The binder covers a mostly helical face of the C-terminal domain of an AadA adenylyltransferase from Paenibacillus algorifonticola. Hydrophobic and aromatic side chains lie beside basic ones here, with a short loop alongside. The binder, an 81-residue minibinder, initially meets this face mainly through its third and fourth helices and the loop between them.

Target: MKSILYDVQHASTDIIETPMYISLNLCRVLFYLREGAVSSKKEGGDWGMQALPSEYRPIIQHCLNEYSGSEDSTALNREKLTDFADYMLSEINKINRIAMD

Starting binder: GMSLAEAREILYEAIQEIRRELREGKITKGEAAEKIIEEAKKKGVKDRAIIINLALNLVDDDDLTPEEREEIRRVLKEALQ

Co-folded model of the target and the binder:
């Protein structure tokens, strides 16, 4: 049985070290789980900008800018990154729990 | 349960080999997704979200064709039923 606490702490650690890759890949995973889409990191981030709570848009936009090689990146707040990872994993785990039923 | 970091560590050598085969053009992206799913299951990685994460990260490409997307989608659907 999978629990909602599975991996939360490890994803929160991973996102601090490689925020752009982890953030966009979480978007891609959730996009697949919710909508069946196989997406690139750019497409996953674009989806996240539209589909996720607006409080996470600055993180997602920052990651999209860095991924594209656009202008300088402002350092992301560690606590906000952890909050984003926690939110995304919670949403992913909700879908996994339902699917197991 | 197993974390994503733990799964990546267990699967490190498989991931590197599959990435090499992709770079060399020896396998398609769908075949790469299939291989990592098989290796993950063989090593006891059962979490659907972890498997999806590993597969999608492995085959990430801004230029995925519709054919590649459908192949990868089919592989994920069949493997995770």
């Amino acid at each position: 049985m999978k629990s909602i606490l599975y991996d939360v702490q490890h994803a929160s650690t991973d996102i601090i070290e490689t925020p752009m890759y982890i953030s966009l890949n979480l978007c891609r995973v959730l996009f697949y789980l919710r909508e069946g889409a196989v997406s690139s990191k750019k497409e996953g981030g674009d989806w996240g900008m539209q589909a996720l709570p607006s409080e996470y848009r600055p993180i997602i936009q920052h990651c999209l800018n860095e991924y594209s090689g656009s202008e300088d990146s402002t350092a992301l707040n560690r606590e906000k990154l952890t909050d984003f990872a926690d939110y995304m994993l919670s949403e992913i785990n909700k879908i996994n729990r339902i699917a197991m039923d | 349960g197993m974390s994503l970091a733990e799964a990546r560590e267990i699967l490190y050598e498989a991931i590197q080999e599959i990435r090499r085969e992709l770079r060399e053009g020896k396998i398609t992206k769908g075949e790469a997704a299939e291989k990592i799913i098989e290796e993950a299951k063989k090593k006891g990685v059962k979490d659907r979200a972890i498997i999806i994460n590993l597969a999608l990260n492995l085959v990430d490409d801004d230029d995925l064709t519709p054919e590649e997307r459908e192949e990868i989608r089919r592989v994920l659907k069949e493997a995770l039923q």

All structures and binding changes here are computed, not measured. Each step is compared with the reference, the best design so far.

## Step 1: position 4

Changing leucine 4 to phenylalanine improves predicted binding over the starting design. The leucine, in helix 1, has no steady contact, whereas the ring packs against target Leu26, plausibly adding hydrophobic burial. The binder shifts, and its Arg73 loses a hydrogen bond to the backbone of target Gly36. Phe4 is carried forward.

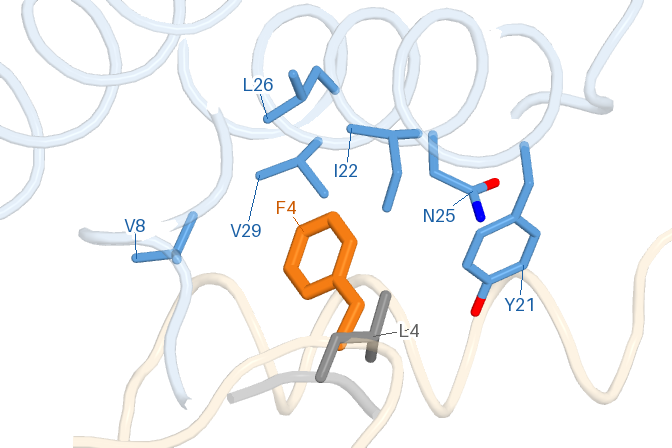
Leucine 4 (gray, overlaid on the new pose) to phenylalanine (orange), with target residues including Ile22, Asn25 and Leu26 in blue. Throughout, dashed lines are the polar contacts of just the one model drawn; the description keeps to bonds found in a majority of the models.

## Step 2: positions 6 and 76

As for glutamate 6 to lysine with leucine 76 to tyrosine, predicted binding suffers badly. Glu6 has no steady contact, while Leu76, in helix 4, rests against target Tyr32. The variant cannot be placed reliably, so neither substitution can be singled out.

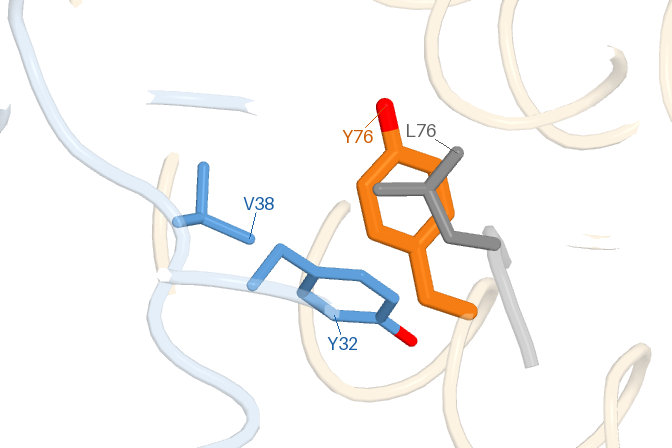
Leucine 76 to tyrosine, with target Tyr32 and Val38.

## Step 3: positions 4 and 61

Here is what phenylalanine 4 to aspartate and aspartate 61 to glutamine do: they leave predicted affinity about level. In a shifted pose, position 4 trades target Leu26 for Tyr6, while loop position 61 goes from grazing target Ser40 to packing on Ser39 and Ser40. The new contacts may offset the lost ring. The reference stands.

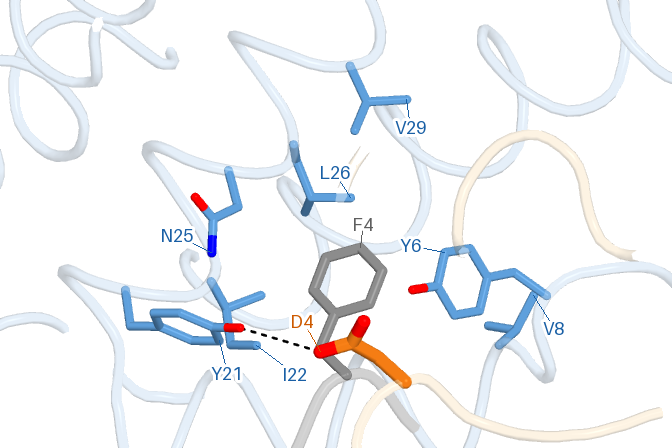
Phenylalanine 4 to aspartate, with target Tyr6, Ile22 and Leu26.

## Step 4: position 73

With arginine 73 to glycine, affinity is expected to decrease. The arginine packs against target Val38; glycine only brushes Val38 and Tyr32, and the binder moves. Glycine's flexibility may also unsettle helix 4.

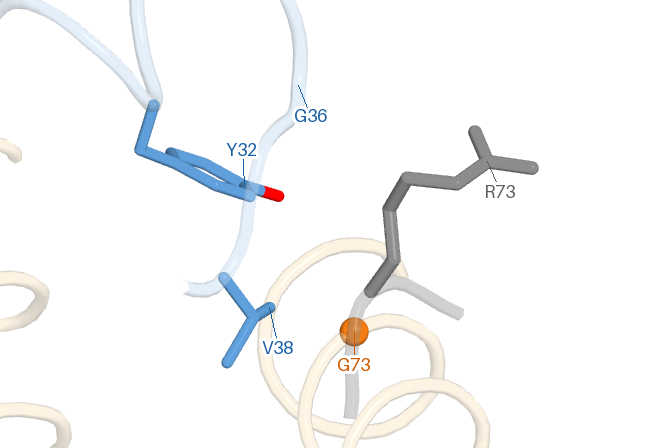
Arginine 73 to glycine, with target Tyr32, Gly36 and Val38.

## Step 5: position 60

If aspartate 60 to leucine is introduced, modelled binding weakens sharply. This loop aspartate forms salt bridges with target Arg28 and Lys41 and hydrogen-bonds to the Lys41 backbone. Leucine holds no steady contact and the pose shifts, suggesting that this basic patch needs a countercharge.

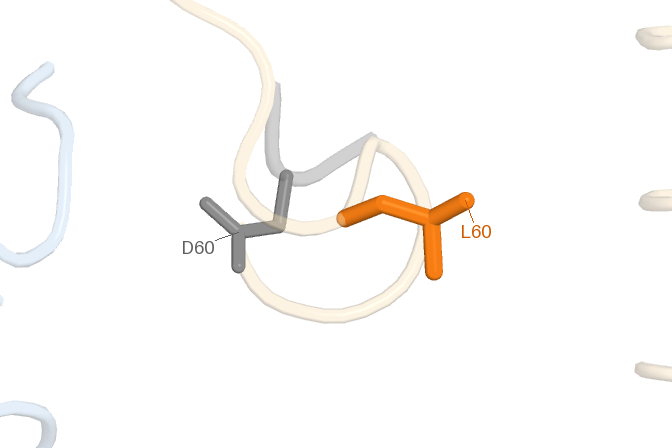
Aspartate 60 to leucine, with the old binder overlaid on the new pose and no target residue near enough to draw.

## Step 6: position 80

Leucine 80 to isoleucine weakens predicted binding relative to the reference. Both side chains, at the end of helix 4, merely graze target Tyr32, and binder Lys77 even gains a backbone hydrogen bond to it. The contacts do not explain the loss.

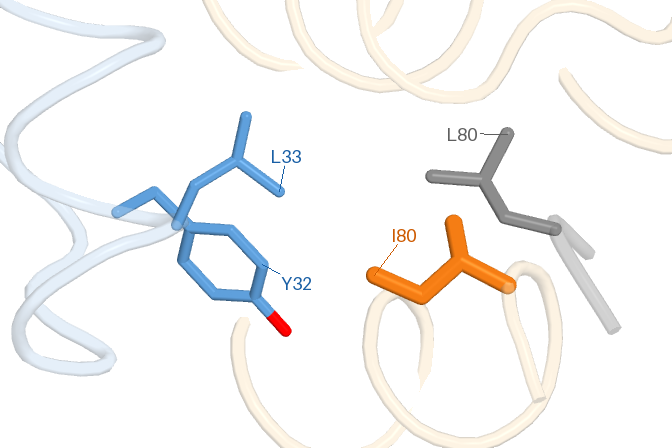
Leucine 80 to isoleucine, with target Tyr32 and Leu33.

## Step 7: position 76

For leucine 76 to lysine, computed binding suffers severely. Leucine lies against the ring of target Tyr32, and with lysine no dependable pose emerges. A charge is probably poorly tolerated in this hydrophobic contact.

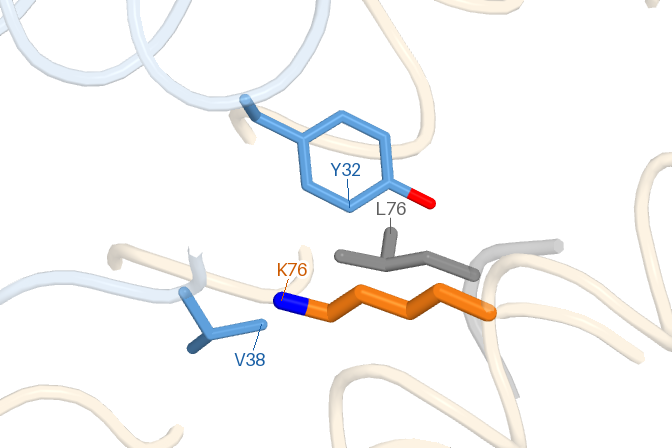
Leucine 76 to lysine, with target Tyr32 and Val38.

## Step 8: position 3

What serine 3 to leucine does is keep predicted affinity about the same. In the reference this N-terminal serine only skims target Tyr6 and Asp14. Leucine reaches target Ala11, but binder Asp60 loses its hydrogen bond to the target Lys41 backbone, perhaps cancelling any benefit. Ser3 stays.

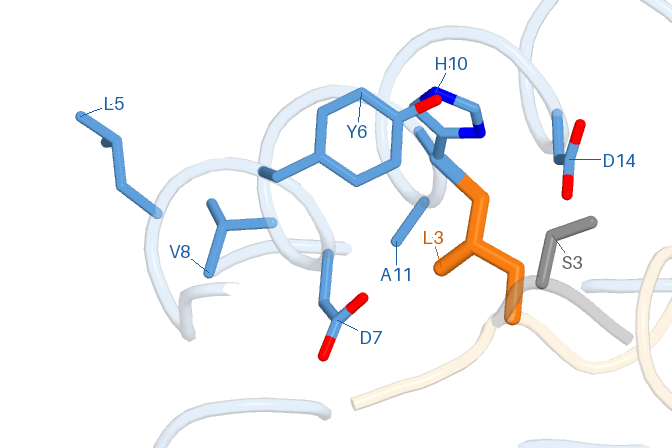
Serine 3 to leucine, with target Tyr6, Ala11 and Asp14.

## Step 9: positions 56 and 76

Given leucine 56 to glutamine and leucine 76 to phenylalanine, affinity is predicted to drop. In helix 3, Gln56 keeps the leucine's contacts with target Arg28 but exchanges packing on Val38 for a hydrogen bond to the Ser39 backbone. Phe76 keeps target Tyr32 and adds Val38, while binder Phe4 and Arg73 lose their packing. Either substitution could be responsible.

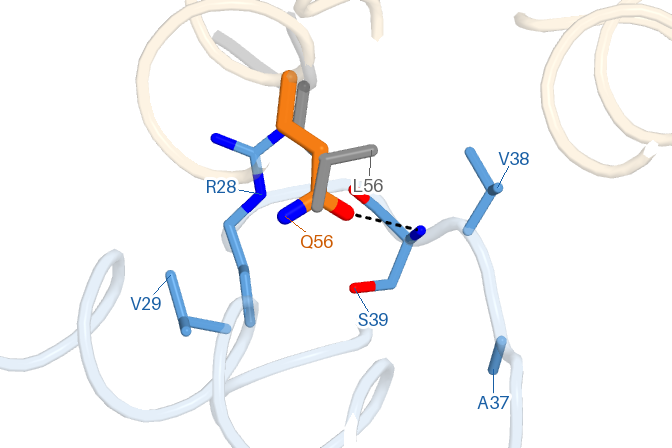
Leucine 56 to glutamine, with target Arg28, Val38 and Ser39.

## Step 10: positions 8 and 69

If arginine 8 to leucine and arginine 69 to valine are introduced, binding is predicted to weaken greatly. Position 8 goes from no steady contact to grazing target Leu5. Arg69, in helix 4, forms a salt bridge with target Glu43 and a hydrogen bond to the Val38 backbone; valine makes neither. The binder shifts and sheds other contacts. Losing Arg69 is the likelier cause, though it is not tested alone.

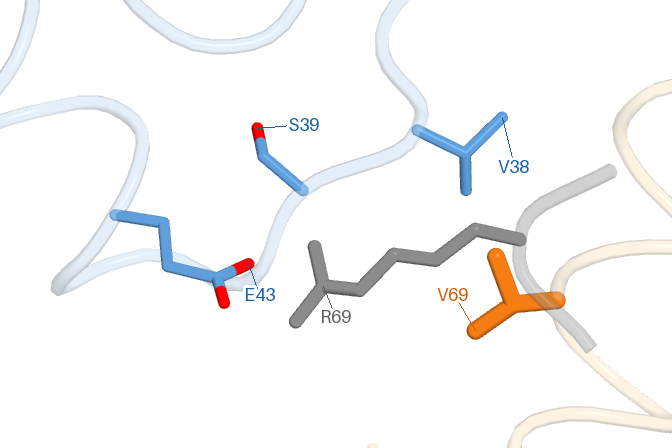
Arginine 69 to valine, with target Val38, Ser39 and Glu43.

## Step 11: position 72

Isoleucine 72 to methionine leaves computed binding weaker than the reference. Both pack on target Val38, but binder Asp60 loses its packing on target Arg28 and its hydrogen bond to the Lys41 backbone. The longer, unbranched side chain may seat helix 4 less well.

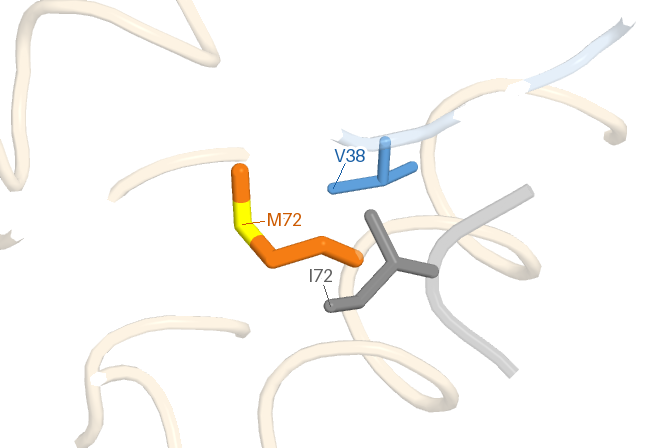
Isoleucine 72 to methionine, with target Val38.

## Step 12: position 56

In the case of leucine 56 to phenylalanine, predicted binding is essentially unaffected. The ring preserves contacts with target Arg28 and Val38 and adds Tyr32, but binder Asn57 and Asp60 lose hydrogen bonds to target Lys41. Extra packing seems to balance lost polar contacts, and Leu56 stays.

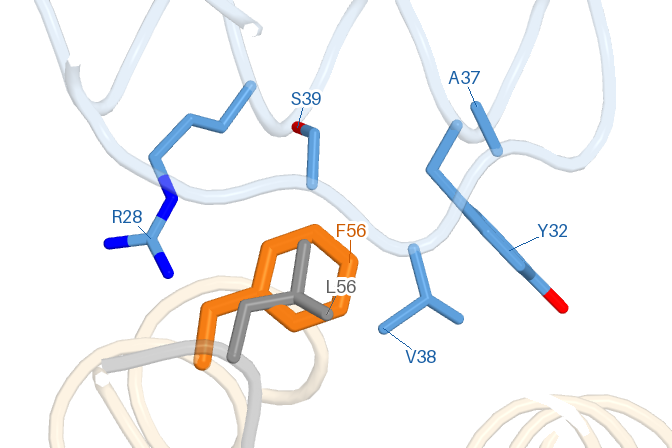
Leucine 56 to phenylalanine, with target Arg28, Tyr32 and Val38.

## Step 13: position 5

Here is what alanine 5 to leucine does: it raises predicted affinity. Alanine scarcely reaches target Asp14, whereas leucine packs against Asp14, Tyr21 and Ile22, apparently filling space beneath helix 1. Binder Ser3 and Asn53 gain hydrogen bonds to target Asp14 and Tyr21, respectively. Leu5 joins the reference.

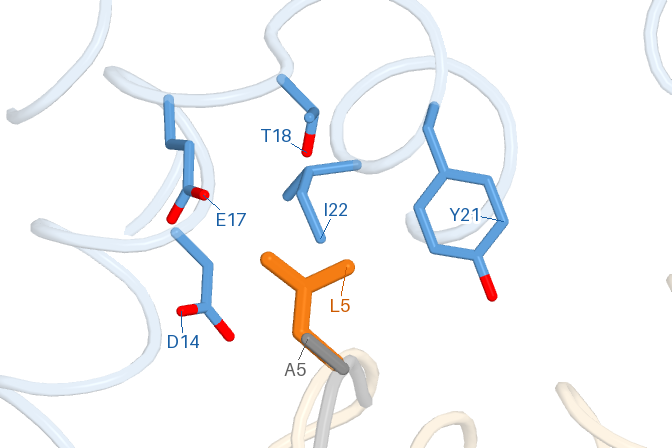
Alanine 5 to leucine, with target Asp14, Tyr21 and Ile22.

## Step 14: positions 8 and 58

With arginine 8 to glutamate and leucine 58 to valine, affinity is expected to increase. Arg8 by now packs on target Tyr21, and glutamate adds a hydrogen bond to it. Position 58, in helix 3, has no steady contact either way, but neighboring Asn57 gains hydrogen bonds to target Tyr21 and Arg28, while binder Asn53 loses its bond to Tyr21. Both substitutions are kept, and this step cannot divide the credit.

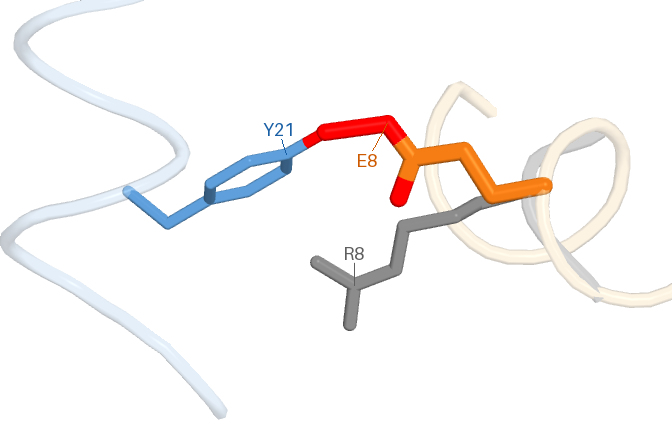
Arginine 8 to glutamate, with target Tyr21.

## Step 15: position 72

If isoleucine 72 to valine is introduced, modelled binding stays about the same. Valine still packs on target Val38, although binder Arg69 no longer does. A compact, branched side chain appears sufficient, and the reference keeps Ile72.

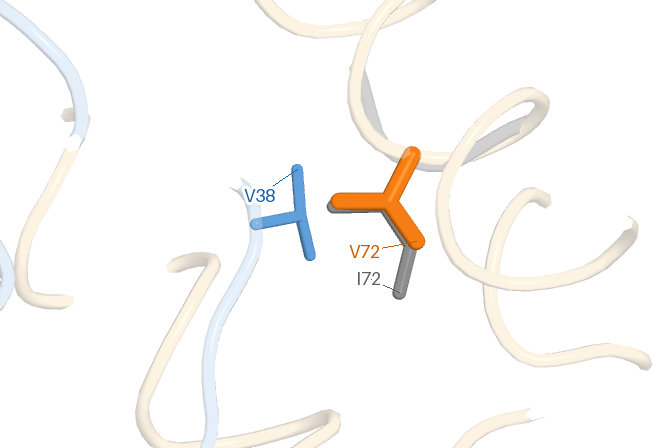
Isoleucine 72 to valine, with target Val38.

## Step 16: positions 5 and 47

Leucine 5 to methionine with aspartate 47 to lysine weakens predicted binding. Methionine keeps the leucine's packing partners and adds a backbone hydrogen bond to target Asp14. At loop position 47, lysine replaces a like-charge approach to target Asp7 with a salt bridge. Both look favorable, and binder Asn53's lost packing on target Asn25 offers at best a partial explanation.

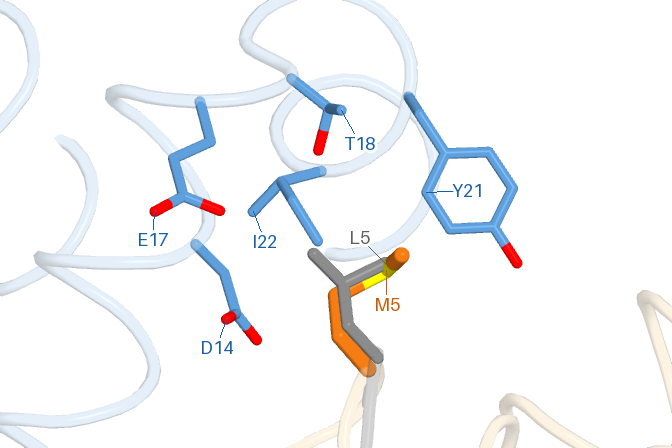
Leucine 5 to methionine, with target Asp14, Tyr21 and Ile22.

## Step 17: position 8

As for glutamate 8 to arginine, predicted binding hardly changes. Arginine packs on target Tyr21 without the hydrogen bond, and binder Asn53 replaces Asn57 as a hydrogen-bond partner of that tyrosine. Glu8 stays but seems dispensable, hinting that Val58 contributes indirectly to the gain in step 14.

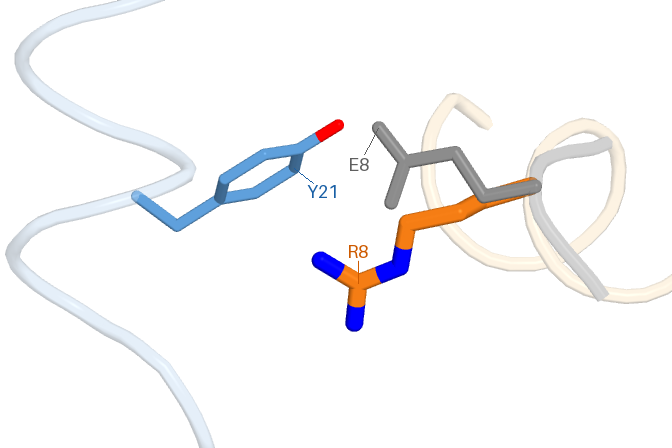
Glutamate 8 to arginine, with target Tyr21.

## What this target wants

The best design is that of step 14, carrying Phe4, Leu5, Glu8 and Val58. It is predicted to bind far better than the start, with a confidently modelled interface.

Final binder: GMSFLEAEEILYEAIQEIRRELREGKITKGEAAEKIIEEAKKKGVKDRAIIINLALNVVDDDDLTPEEREEIRRVLKEALQ

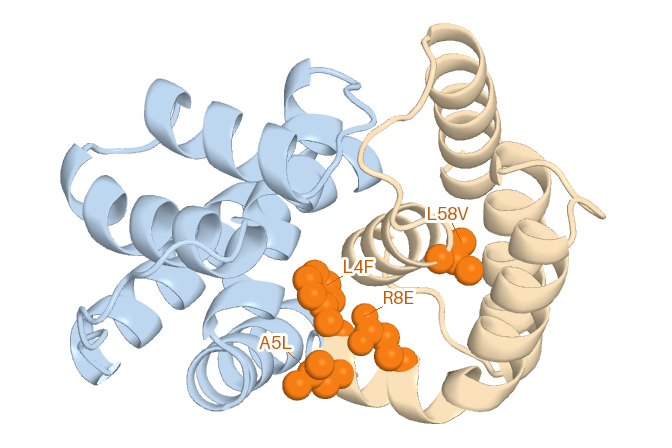
The final complex, with the target pale blue, the binder pale orange and side chains that differ from the start as orange spheres.

The predictions favor sizeable hydrophobic residues at binder positions 4 and 5, covering target Tyr21, Ile22 and Leu26, while position 8 accepts glutamate or arginine. Against target Tyr32 and Val38, they favor leucine at 76, isoleucine or valine at 72, and leucine or phenylalanine at 56. Binder Ile52 packs on target Val29, Tyr32 and Leu33 but is never varied.

Among charged residues, they favor binder Asp60 facing target Lys41 and, less certainly, binder Arg69 facing target Glu43. They argue against a hydrophobic residue at 60, lysine at 76, glycine at 73, methionine at 72 and isoleucine at 80. Larger rings at 76 appear only in paired substitutions, both with weaker predicted binding, and deserve caution.